Engineer: The target is the bacterial peptide methionine sulfoxide reductase MsrA. The site is a largely helical patch with neighbouring loops, and the binder is an antibody Fv, numbered sequentially along each chain.

Target: MTSWKKYPLALAASVAFMLSAQAESPAKAPTTATAIFAGGCFWCSEADYEKLKGVSEVVSGYIGGTTKNPTYEQISSGDTGHYEAVEVFYDPAVVSYNALVSYFWSHHNYLDGGGQFCDRGSQYAPAIFPQGAEQMAIARKNLAAFQQRVTGKIATKIIPATTFYTAEAYHQDYYKTNPLRYQYYRLSCGRDSRIEALKAKLKPAN

Starting design: VH: QITLKESGPTLVKPTQTLTLTCTVSGFSLTEYNVNWIRQPPGKALEWLGVILVAGITFYNAAFMSRLTITKDNSKNQVVLTMNNMDPVDTATYYCARSARSGFHFSLLYWGQGTLVTVSS VL: DIQMTQSPSSLSASVGDRVTITCKASQDIEIYLAWYQQKPGKAPKLLIYDASKRQTGVPDRFSGSGYGTDFTFTISSLQPEDIATYFCQQTLLPPYTFGQGTKLEIK

Where do they meet?

Analyst: Target Y184 lies against heavy-chain F58 and light-chain P94. Target R181 meets heavy-chain F103 and F105 and light-chain Y32 and T91. The structures and binding effects here are all computed, and only experiments could confirm them.

Engineer: Does light-chain E30->Y/K53->R lose affinity?

Analyst: Yes, predicted affinity falls, so the starting design stays. E30 grazes target N178, and K53 forms a salt bridge with target E73. Arginine keeps the charge, but the variant has no reliable pose to explain the loss.

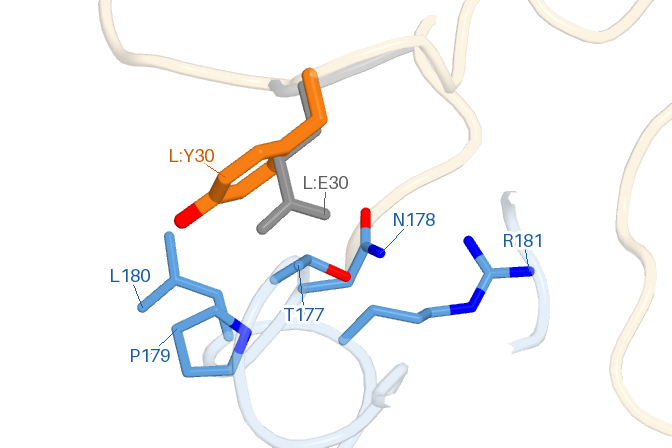
Light-chain E30->Y near target N178 and R181, overlaid on the earlier pose, with the old side chain gray, the new one orange and target residues blue. In every panel, a dashed line is a polar contact in that particular model; the text follows the consensus of the predictions, so the two can differ.

Engineer: Can I order heavy-chain I56->N/S101->T without worrying about losing binding?

Analyst: Yes, binding is predicted to hold steady. Position 56 gains contact with target L187. S101 only brushes target R120, whereas threonine hydrogen-bonds to the backbone of C118, D119 and R120. These additions bring no clear benefit, and neither swap is kept.

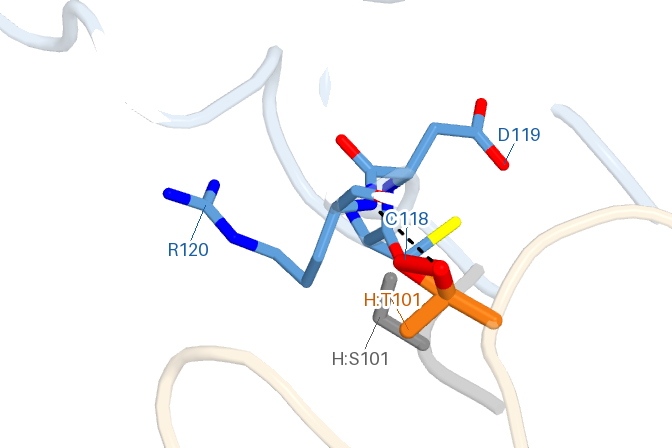
Heavy-chain S101->T beside target C118, D119 and R120.

Engineer: Does light-chain K53->Y/L93->E improve complementarity?

Analyst: No, modelled binding worsens, and both are dropped. Tyrosine cannot keep the salt bridge to target E73, while L93 has no stable contact to lose. The variant's placement is uncertain, so the cause is too.

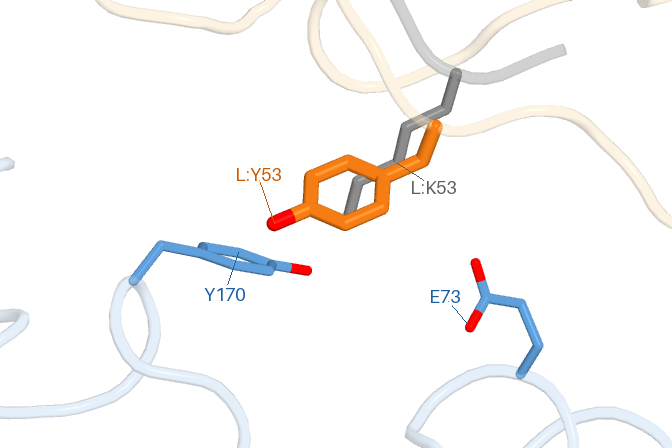
Light-chain K53->Y near target E73 and Y170.

Engineer: Tell me whether light-chain E30->Q/L92->Y improves affinity.

Analyst: Yes, predicted affinity improves, making this the best design so far. Both old residues only skim the target. In a shifted pose, the neutral amide of Q30 hydrogen-bonds to target N178, while Y92 lies against target R181 and bonds to it through its backbone. An aromatic face plausibly suits arginine's flat charged group, though either swap could supply the gain.

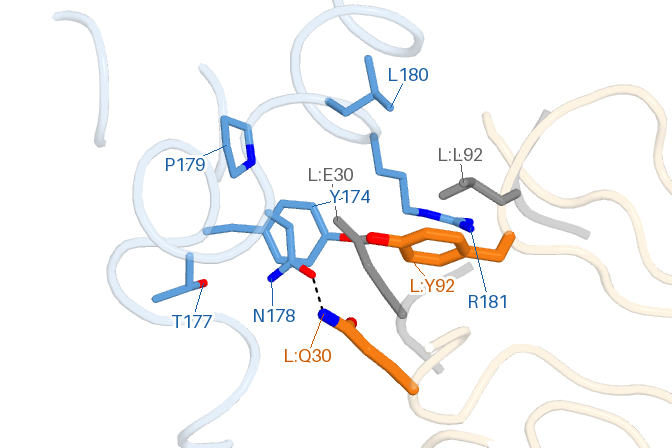
Light-chain E30->Q/L92->Y near target Y174, N178 and R181.

Engineer: Would I regret ordering light-chain Y92->E/L93->W?

Analyst: Probably; computed binding gets far worse, so neither stays. Before this step, Y92 holds target R181, and L93 now rests against target L180, R181 and Y184. Losing the ring or crowding that helix might be responsible, but no dependable pose emerges.

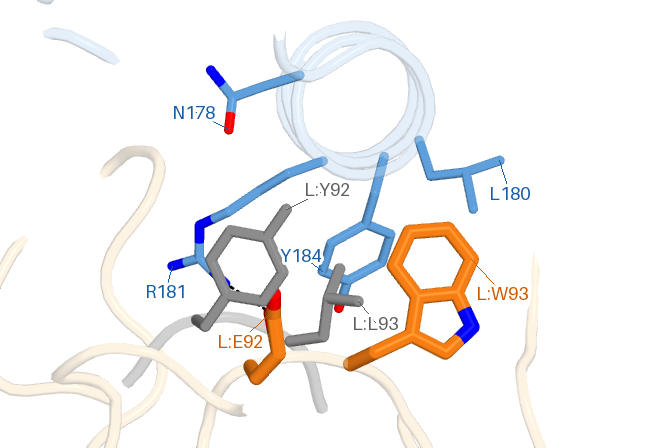
Light-chain Y92->E/L93->W near target L180, R181 and Y184.

Engineer: Heavy-chain F58->Q with light-chain Y32->W: good idea or bad?

Analyst: Neither, really. Predicted binding holds, and the pair is left out. Glutamine keeps F58's contact with target Y184 but not S188, and tryptophan covers target R181 as tyrosine does. Both positions appear to have some latitude.

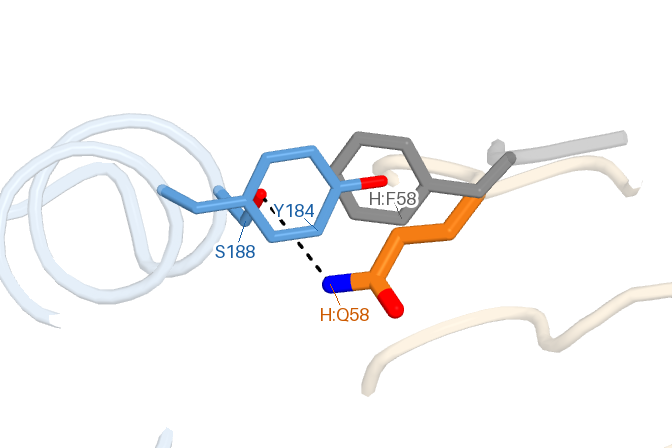
Heavy-chain F58->Q beside target Y184 and S188.

Engineer: Does heavy-chain E31->D with light-chain L93->I lose affinity?

Analyst: No, it gains predicted affinity, and both carry forward. The shorter aspartate gives up contact with target R120, while isoleucine meets target L180, R181 and Y184 just as leucine does. The pose shifts, and heavy-chain F58 leaves target S188. These contacts do not explain the gain.

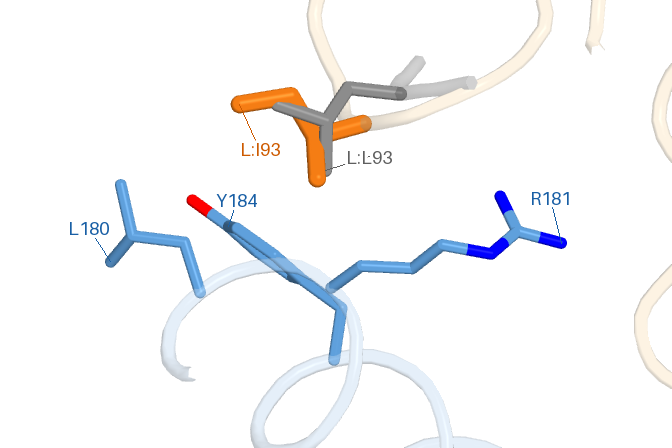
Light-chain L93->I beside target L180, R181 and Y184.

Engineer: Can I order light-chain Y96->F without risking binding?

Analyst: Yes, binding is expected to improve, and the swap is kept. Tyrosine has no lasting contact, but phenylalanine sits against target Y184. As the pose adjusts, heavy-chain L52 reaches target Y184 and L187, and heavy-chain N33 hydrogen-bonds to the backbone of target S188. Heavy-chain F103 loses its hold on target R181, Y184 and S188. Removing the hydroxyl probably lets Y184 settle into a more hydrophobic pocket.

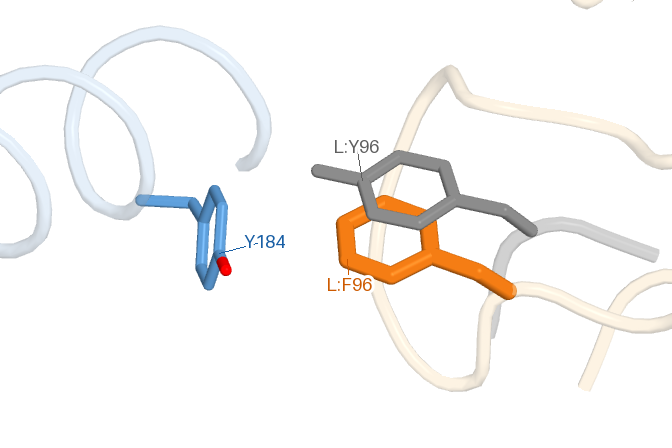
Light-chain Y96->F beside target Y184.

Engineer: Does heavy-chain V50->I/F105->L improve the fit?

Analyst: No, predicted binding worsens, so both are discarded. Isoleucine, though larger, loosens valine's contact with target Y184. F105 spans target R181, Y184 and Y185, whereas leucine reaches only Y184. Heavy-chain N33 and S101 also lose hydrogen bonds to the target backbone. The broad ring may be needed, but its effect is not isolated.

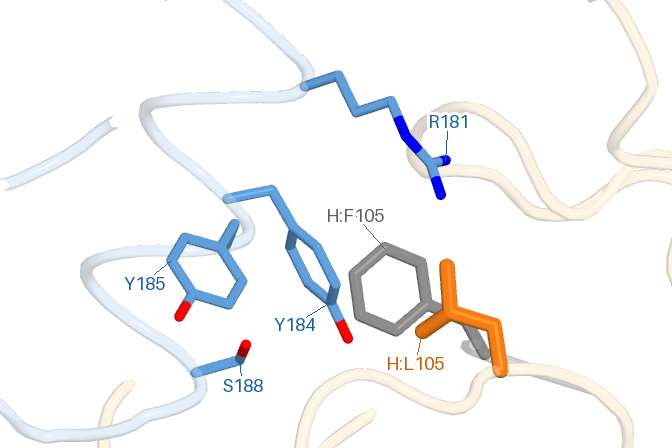
Heavy-chain F105->L near target R181, Y184 and Y185.

Engineer: Tell me whether heavy-chain A54->Y/G102->H raises affinity.

Analyst: No, computed affinity drops, and the small, lightly touching residues stay. Tyrosine hydrogen-bonds to target R194 and meets G190 and S193, while histidine bonds to target Y124. However, heavy-chain N33 and S101 lose their bonds to the backbone of target S188 and C118, respectively. The added bulk may displace more useful contacts than it makes.

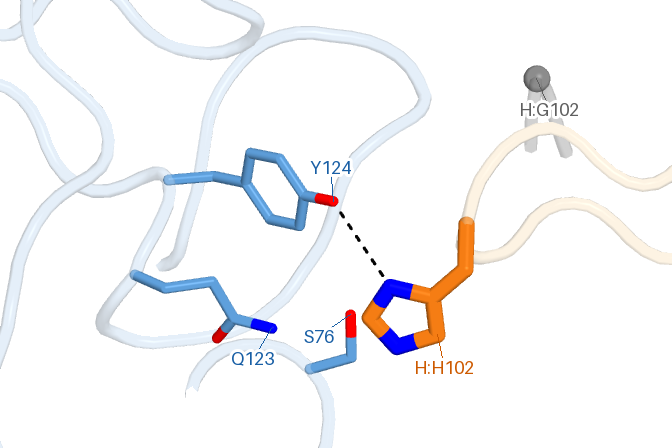
Heavy-chain G102->H near target S76, Q123 and Y124.

Engineer: Is light-chain T91->Y/F96->Y something I'd regret ordering?

Analyst: Probably; modelled binding is far worse, and neither is kept. Position 91 still bonds to target R181 through its backbone, but position 96 loses target Y184. The pose moves, undoing the earlier gains at heavy-chain N33 and L52. That fits the restored hydroxyl being harmful, and bulk at 91 may add to the cost.

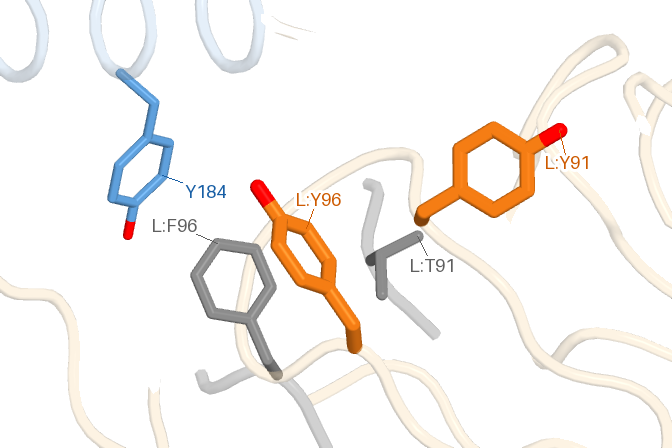
Light-chain T91->Y/F96->Y near target Y184.

Engineer: Heavy-chain F103->G/L108->D: good or bad for binding?

Analyst: Good; predicted affinity rises, giving a new best design so far. F103 by now only grazes target Y72, D119, Y124 and R181. Glycine makes no stable contact, nor does either residue at 108. Heavy-chain R100 newly meets target C118 and R120, despite the like charge of R120. Shedding an underused ring may let the loop settle, but the swaps cannot be separated.

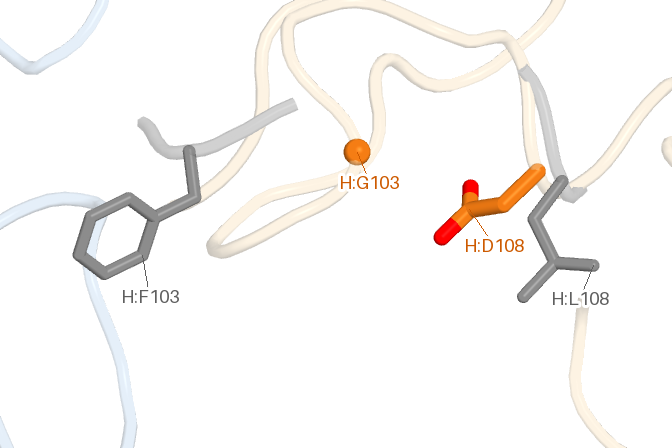
Heavy-chain F103->G/L108->D, with no target residue near enough to draw.

Engineer: Does light-chain Q30->Y lose affinity?

Analyst: No, predicted affinity is preserved, and Q30 stays. Hydrogen bonds to target Y174 and N178 give way to ring contact with target Y170, and heavy-chain F105 leaves target S188. It looks like an even trade.

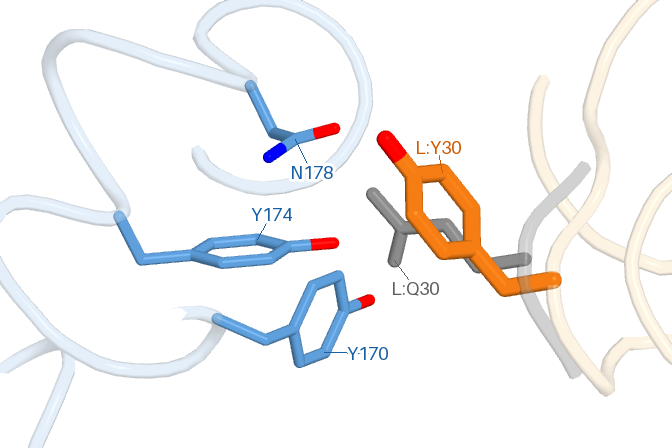
Light-chain Q30->Y near target Y170, Y174 and N178.

Engineer: Can I order heavy-chain R100->Q/S101->N without losing binding?

Analyst: Yes, binding is expected to hold, though neither is adopted. Glutamine keeps target C118 and removes both contact and charge repulsion with target R120. Asparagine still bonds to R120's backbone but loses serine's backbone pairing with C118. These effects may cancel.

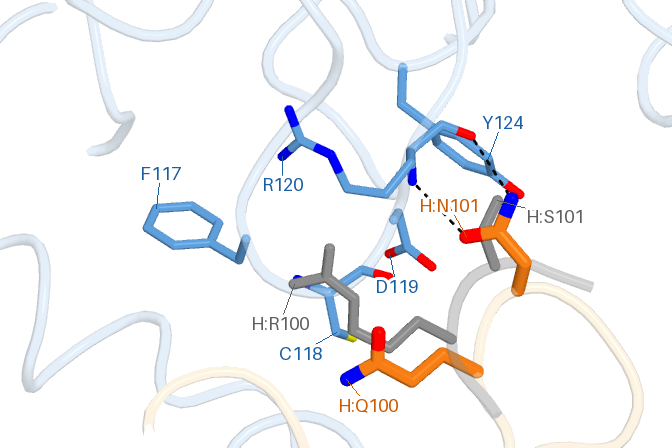
Heavy-chain R100->Q/S101->N beside target C118, D119 and R120.

Engineer: Does heavy-chain R100->Q with light-chain I31->K improve complementarity?

Analyst: No, computed binding is about unchanged, so the design stands. Glutamine again leaves target R120, and lysine brushes target Y72 where isoleucine has no regular partner. Heavy-chain G102 and G103 gain backbone hydrogen bonds to target D119 and R181, respectively. Both steps with R100->Q suggest that relieving the repulsion offers little.

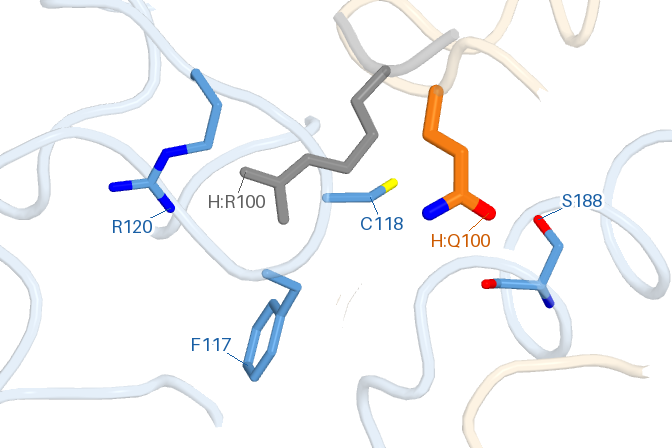
Heavy-chain R100->Q near target F117, C118 and R120.

Engineer: Tell me whether heavy-chain A54->V improves affinity.

Analyst: No, predicted affinity is steady, and alanine remains. It skims target S193, and valine adds only glancing contact with target L187 and G190, probably burying too little surface to matter.

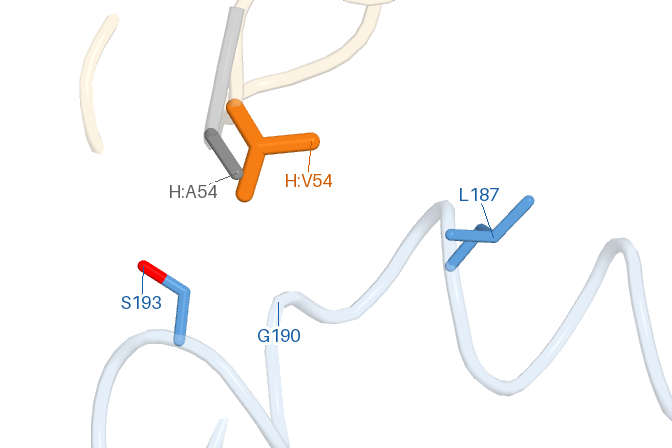
Heavy-chain A54->V near target L187, G190 and S193.

Engineer: Which design is best overall?

Analyst: The one with heavy-chain E31->D/F103->G/L108->D and light-chain E30->Q/L92->Y/L93->I/Y96->F. Its predicted binding is far better than the start's, and its interface is modelled with confidence.

Final design: VH: QITLKESGPTLVKPTQTLTLTCTVSGFSLTDYNVNWIRQPPGKALEWLGVILVAGITFYNAAFMSRLTITKDNSKNQVVLTMNNMDPVDTATYYCARSARSGGHFSLDYWGQGTLVTVSS VL: DIQMTQSPSSLSASVGDRVTITCKASQDIQIYLAWYQQKPGKAPKLLIYDASKRQTGVPDRFSGSGYGTDFTFTISSLQPEDIATYFCQQTYIPPFTFGQGTKLEIK

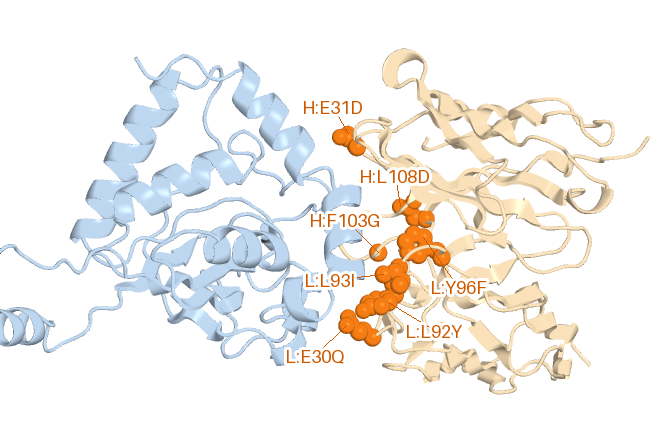
The whole final complex, with the target pale blue, the binder pale orange and side chains that differ from the start as orange spheres.

Engineer: What does this target want from a binder?

Analyst: The predictions favor aromatic and hydrophobic side chains around target R181 and Y184. Light-chain Y32, Y92 and I93 surround R181, with backbone hydrogen bonds from light-chain T91 and Y92. Light-chain P94 and F96 and heavy-chain L52 and F58 enclose Y184, and heavy-chain F105 spans both. Only the gain from light-chain F96 is isolated.

Around that core they favor modest polar residues: heavy-chain N33 and S101 for the backbone of target S188 and C118, and light-chain Q30 for target N178, though tyrosine does about as well there.

They disfavor a hydroxyl on the ring at light-chain 96. On the weaker evidence of paired swaps, they also disfavor shrinking heavy-chain F105, putting rings at heavy-chain 54 and 102, and introducing acids or extra bulk across light-chain 91 to 93. New contacts appear to help only when the fit around target R181, Y184 and S188 survives.